The target was L-carnitine dehydrogenase from Pseudoruegeria, possibly a single domain of it, with this sequence: MRHETQHTASVLGCGAAGRLWARRFLESGWNVILFDPDPDRSAALRAELSGLGGRLTTAPTISGAVAQASWIQDCVPDRLPLKRALYQRVQGHCRPDALVCSCSRCFKLEQIRRCAMRPRQILRVTLCEETMTPVVDESPSADPDLRARAEALLRRAEPLPAHA

The starting design was an 89-residue minibinder: NSSSSPNDSVIVQDADDGALVILVLDDDEEKFVFISPKGKVEEVTLEEYREKLEEHPGPVGPVEGKAAREMYEALEAGEPLPLSKLNWV

In silico complex, binder last:
């Protein structure tokens, strides 16, 4: 019986970005835990995505959403004080080996992780909207081992190719 | 003279044990404040700040706009912090 090979992603924020990331992970068979400060938004997204396979749940708190996740995707509004507070809350409750990934397009990795609890746990990972391809930040300050882990995990999250 | 640039942040961790762990970020400066559960105020280093965050878990509130100024002024005066105005995460 195999249980520990299942990966769990936490998606924080259930707007447009959260919808895309949640769908991407579900289609690859990952477990997904949704959090939004408005529980109607997380419930609505769960209902929308319920047919995609994978296990999809909601959590009422950030601590519950992140405690078991190996990947945490920050999909909250792109305001720096909010993101810094979010990451401080996340890193107080998440596993130290989890990836804390930001969707930010407005702020550089260095700004996002300034004075963070564990700055080497934080990465920028966005989606290219045209291709739906994850883009892992290649800035020199990104931790190369963390980046390699992110890329390996994202290959597991790729949609299945069309059968040849 | 105002510290209202988009890179500025004041962040408060309101620990479950009653302590407060506070970060004040300006464009070029950073200040870390720990307030013990009994109310003793001390300025700490970045490394001590990180240790306090782990030792004193709890909700975290970004502090923006006039609430950030009120927070800063209360810290300077040694007065009770206006925590009821924060949106906690």
């Amino acid at each position: 019986m195999r249980h520990e090979t299942q990966h769990t992603a936490s998606v924080l924020g259930c707007g447009a970005a959260g919808r895309l990331w949640a769908r991407r992970f579900l289609e690859s068979g990952w477990n997904v835990i949704l959090f939004d400060p408005d529980p109607d938004r997380s419930a609505a997204l769960r209902a929308e995505l319920s047919g995609l396979g994978g296990r999809l749940t909601t959590a009422p708190t950030i601590s519950g959403a992140v405690a078991q996740a190996s990947w945490i995707q920050d999909c909250v509004p792109d305001r720096l004080p909010l993101k810094r507070a979010l990451y401080q809350r996340v890193q107080g409750h998440c596993r130290p080996d989890a990836l804390v990934c930001s969707c930010s397009r407005c702020f550089k990795l260095e700004q996002i992780r300034r004075c963070a609890m564990r700055p080497r746990q934080i990465l920028r990972v966005t989606l290219c909207e045209e291709t739906m391809t994850p883009v892992v930040d290649e800035s020199p300050s990104a931790d190369p081992d963390l980046r390699a882990r992110a890329e390996a995990l994202l290959r597991r999250a790729e949609p299945l190719p069309a059968h040849a | 003279n105002s510290s209202s640039s988009p890179n500025d942040s004041v962040i408060v961790q309101d620990a479950d044990d009653g302590a407060l762990v506070i970060l004040v970020l300006d464009d070029d400066e950073e200040k870390f404040v720990f307030i013990s559960p009994k109310g003793k105020v001390e300025e700490v280093t970045l490394e001590e700040y990180r240790e306090k965050l782990e030792e004193h878990p709890g909700p975290v509130g970004p502090v923006e706009g006039k609430a950030a100024r009120e927070m800063y002024e209360a810290l300077e005066a040694g007065e009770p912090l206006p925590l009821s105005k924060l949106n906690w995460v």

The target site comprised a helical stretch from Pro81 to Arg89, the nearby Arg79, and a loop from Arg114 to Arg118 followed by Pro119. All structures and binding outcomes described here were computed, and none was measured in an assay. A script chose edits to the binder, and each mutant was built on and compared with the best design so far, called the working design.

The mutant p.Asp28Trp/p.Val60Ala gave a large predicted loss. Binder Asp28, in a loop, had grazed target Arg114, while the strand residue Val60 had rested against target Ala85, Gln88 and Arg89. No reliable complex was obtained, and the added bulk at 28 could not be separated from the trimming at 60.

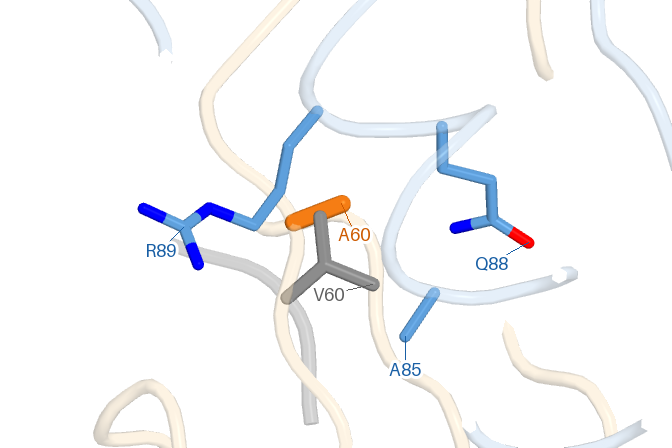
The p.Val60Ala edit beside target Ala85, Gln88 and Arg89, with the old side chain gray, the new one orange and target residues blue. The close-ups each come from a single predicted structure, whose polar contacts are dashed; the text follows the consensus of the predictions, so the two can differ.

The edit p.Phe32Leu was predicted to be severely damaging. The strand residue Phe32 had lain against target Cys115, and the mutant could not be placed with confidence. The smaller leucine may have supported that patch, or the binder's own fold, less well.

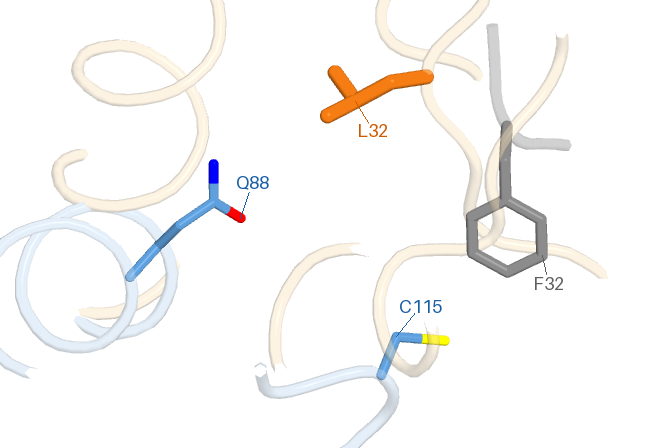
The p.Phe32Leu edit, overlaid on the earlier pose, with target Gln88 and Cys115.

With p.Leu23Phe, the binder outperformed the start in silico. Both side chains at this strand position touched target Cys115, and the broader ring plausibly covered the sulfur-bearing residue better. Binder Leu25 lost contact with target Arg84, as did binder Glu30 with Cys115. This mutant became the working design.

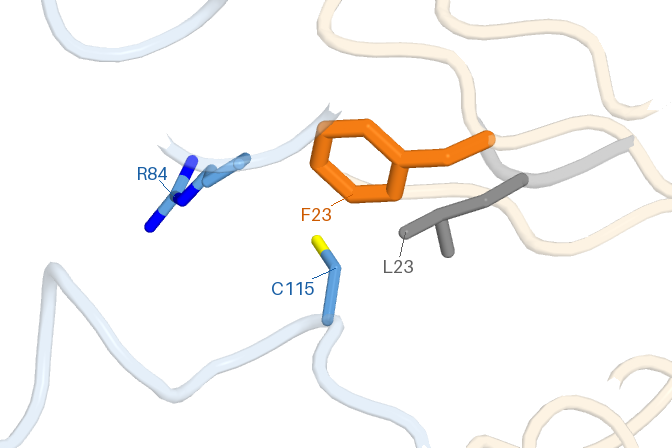
The p.Leu23Phe edit with target Arg84 and Cys115.

A large predicted loss followed p.Arg50Leu. From the binder's helix, Arg50 had hydrogen-bonded to the backbone of target Arg114 and Ala116 and leaned on Pro119. A leucine side chain cannot donate such bonds, which may explain why no dependable binding mode emerged.

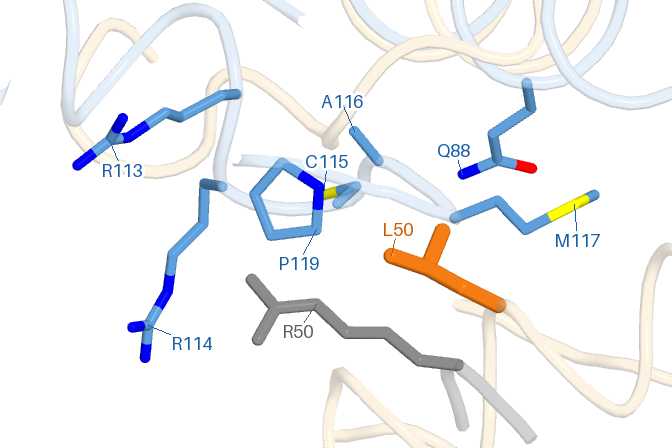
The p.Arg50Leu edit, overlaid on the earlier pose, with target Arg114, Ala116 and Pro119.

The mutant p.Glu64Arg underperformed heavily in silico. Glu64, on a binder strand, had formed a salt bridge with target Arg79. Arginine kept the contact with target Pro81 but brought a positive charge close to Arg79, probably turning attraction into repulsion.

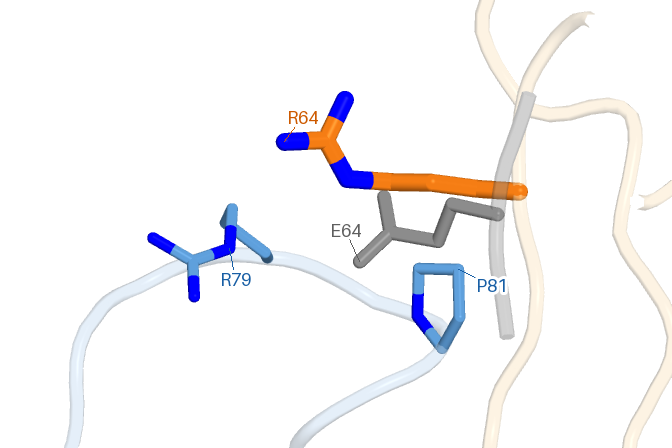
The p.Glu64Arg edit with target Arg79 and Pro81.

For p.Ile11Leu, the result was a predicted loss. Leucine retained this strand position's contacts with target Arg84 and Ala85 and added Gln88, while binder Val89 reached target Leu86. These contacts did not explain the decline, although isoleucine's β-branched shape generally suits strands better.

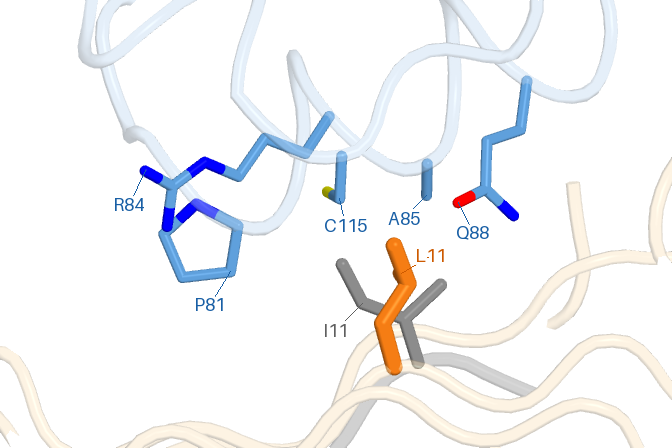
The p.Ile11Leu edit with target Arg84, Ala85 and Gln88.

At the same position, p.Ile11Tyr was predicted to be strongly damaging. Isoleucine's fit against target Arg84 and Ala85 gave way to an uncertain complex. Together with the leucine result, this suggested a space sensitive to both shape and size.

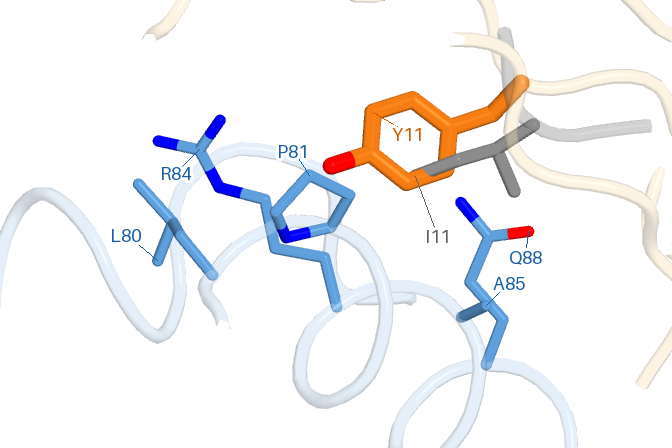
The p.Ile11Tyr edit with target Pro81, Arg84, Ala85 and Gln88.

The pair p.Pro6Glu/p.Gln13Arg produced a predicted gain and was carried forward. Loop position 6 made no lasting target contact before or after. On the strand, Gln13 had only brushed target Gln88 in the working design, and Arg13 brushed both Gln88 and Met117. These faint contacts explained little, and neither edit could be credited alone.

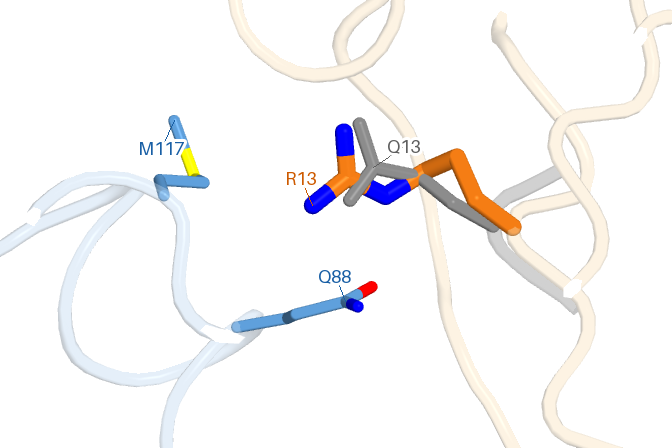
The p.Gln13Arg edit with target Gln88 and Met117.

The combination p.Leu46Asp/p.Val60Tyr greatly underperformed in silico, and its placement was unreliable. Binder Leu46, in the helix, had only skimmed target Arg114, whereas Val60 had sat against target Ala85, Gln88 and Arg89. A charge at 46 might have disturbed the fold, or a ring at 60 might have crowded the target helix.

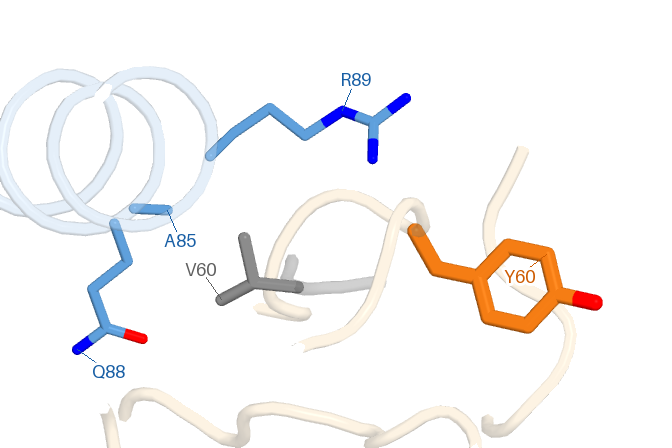
The p.Val60Tyr edit, overlaid on the earlier pose, with target Ala85, Gln88 and Arg89.

The edit p.Pro62Tyr was predicted to be advantageous. Proline at this strand position had touched target Pro81 and Ala85. Tyrosine kept both, reached Leu82 and hydrogen-bonded to Arg79, while binder Ile11 gained contact with target Cys115. A ring with a polar tip appeared well suited to a nonpolar patch edged by arginine, and Tyr62 joined the working design.

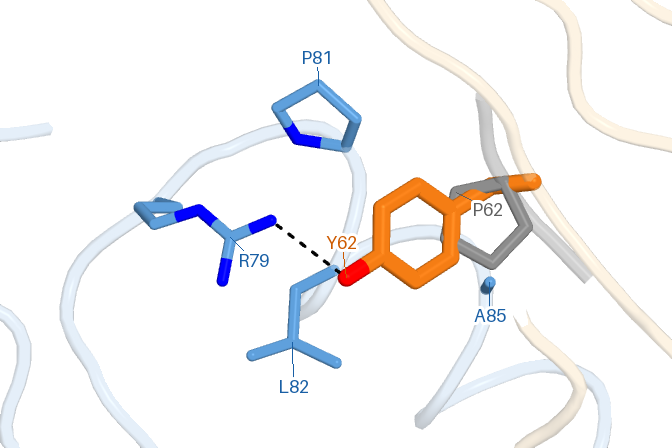
The p.Pro62Tyr edit with target Arg79, Pro81, Leu82 and Ala85.

Introducing p.Arg13Glu/p.Leu46Ile caused a steep predicted loss. In the working design, Arg13 now hydrogen-bonded to the backbone of target Gln88, and Leu46 remained marginally in touch with target Arg114. The mutant yielded no trustworthy complex. Glutamate could not donate that bond, but isoleucine might also have unsettled the binder's helix.

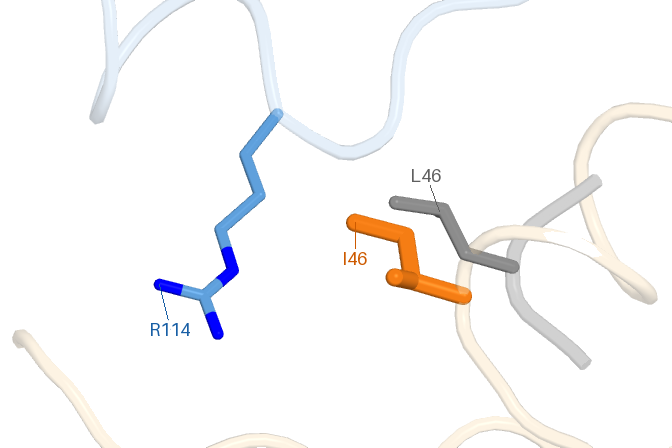
The p.Leu46Ile edit with target Arg114.

The edit p.Val89Gln was predicted to be tolerated, with essentially no change, and was not retained. The binder's terminal valine had nestled against target Ala85, Leu86 and Arg89. Glutamine instead made a backbone hydrogen bond with Arg89, as did binder Val60 and Asn87, while binder Ile11 lost target Cys115. The new polar contacts may have offset the lost packing.

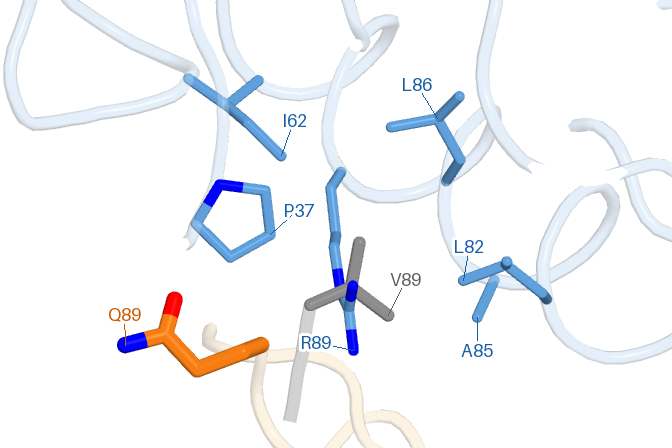
The p.Val89Gln edit with target Ala85, Leu86 and Arg89.

The mutant p.Arg50Lys/p.Tyr62Ser was predicted to be highly damaging. Lys50 still touched target Pro119 but lacked arginine's bonds to the Arg114 and Ala116 backbone, despite having the same charge. Ser62 kept only target Pro81, giving up Leu82, Ala85 and the bond to Arg79. Binder Ile11 also left target Cys115. Either edit could have driven the decline.

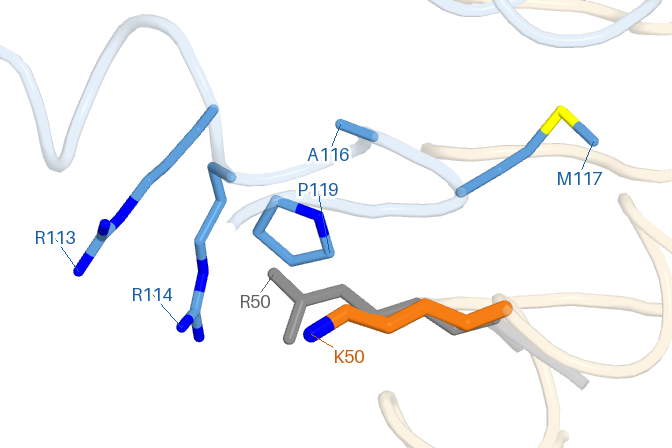
The p.Arg50Lys edit with target Arg114, Ala116 and Pro119.

With p.Glu64Asp, predicted binding was about unchanged, and the working design kept glutamate. The shorter acid preserved both the salt bridge with target Arg79 and the contact with Pro81. Set beside the arginine mutant, this implied that charge mattered more than length.

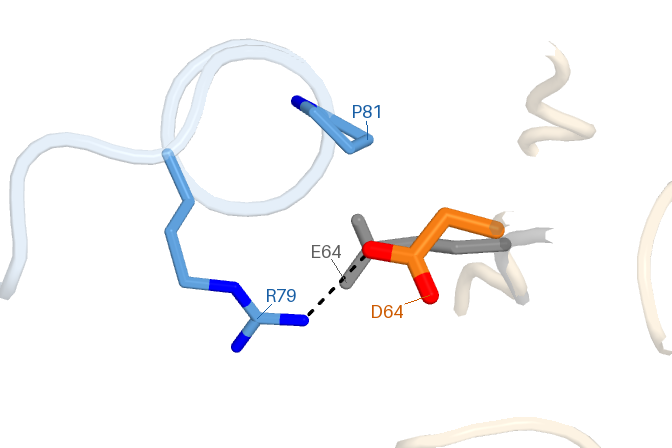
The p.Glu64Asp edit with target Arg79 and Pro81.

A predicted loss came with p.Leu53Phe. Leu53, in the binder's helix, had fitted against target Gln88 and Met117, but phenylalanine only grazed Met117 and the binder shifted. Binder Ile11 and Tyr49 lost target Cys115, and binder Arg50 lost its bond to the target Arg114 backbone. The ring was probably too bulky for this position.

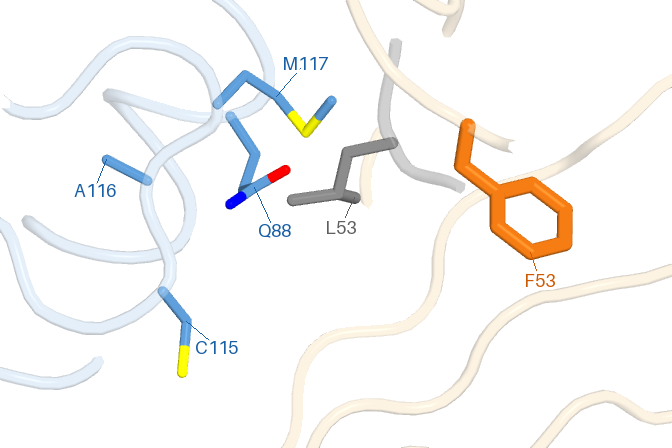
The p.Leu53Phe edit with target Gln88, Cys115 and Met117.

The mutant p.Pro59Asp/p.Val60Tyr underperformed in silico. Loop position 59 had no persistent target contact in either form. Tyr60 kept target Gln88 and Arg89 but lost Ala85, and target Cys115 exchanged binder Ile11, Phe23 and Tyr49 for Ile22, Glu30 and Phe32. Tyrosine could thus be accommodated, apparently with a poorer fit, although its effect was not isolated.

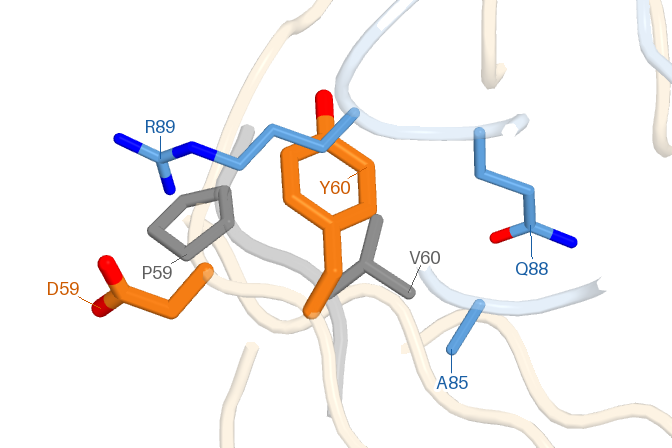
The p.Pro59Asp/p.Val60Tyr edits with target Ala85, Gln88 and Arg89.

The best design overall carried p.Pro6Glu/p.Gln13Arg/p.Leu23Phe/p.Pro62Tyr. It showed a large predicted gain over the start, with a confidently modelled interface and this sequence: NSSSSENDSVIVRDADDGALVIFVLDDDEEKFVFISPKGKVEEVTLEEYREKLEEHPGPVGYVEGKAAREMYEALEAGEPLPLSKLNWV

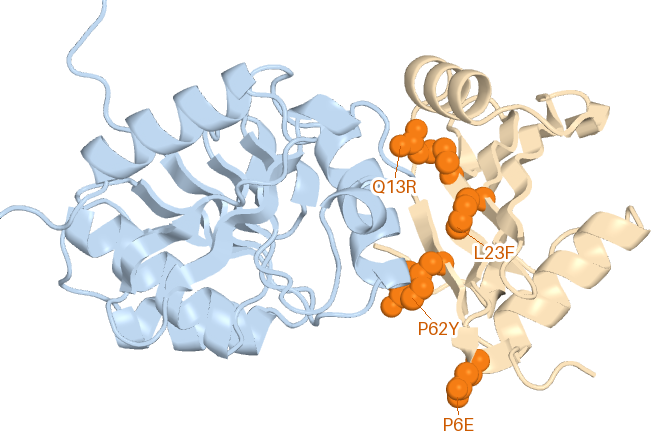
The final complex, with the target pale blue, the binder pale orange and side chains that differ from the start as orange spheres.

Along the target helix, the predictions favored β-branched isoleucine at binder position 11, tyrosine at 62 to cover Pro81, Leu82 and Ala85 while bonding to Arg79, and an acid at 64 facing that same arginine. Valine at 60 and arginine at 13 were also favored, though tested only in paired edits. Binder position 89 accepted either valine or glutamine.

At the target loop, the predictions favored phenylalanine at binder position 23 against Cys115, phenylalanine retained at 32, arginine at 50 to bond with the backbone, and leucine at 53 against Gln88 and Met117. Binder Glu30, Tyr49 and Glu54 made polar contacts with target Arg114, Gln88 and Arg118, respectively, but were never varied. The predictions argued against a positive charge at binder position 64, loss of hydrogen bonding at 50, leucine at 11 or 32, and aromatic rings at 11, 53 and possibly 60.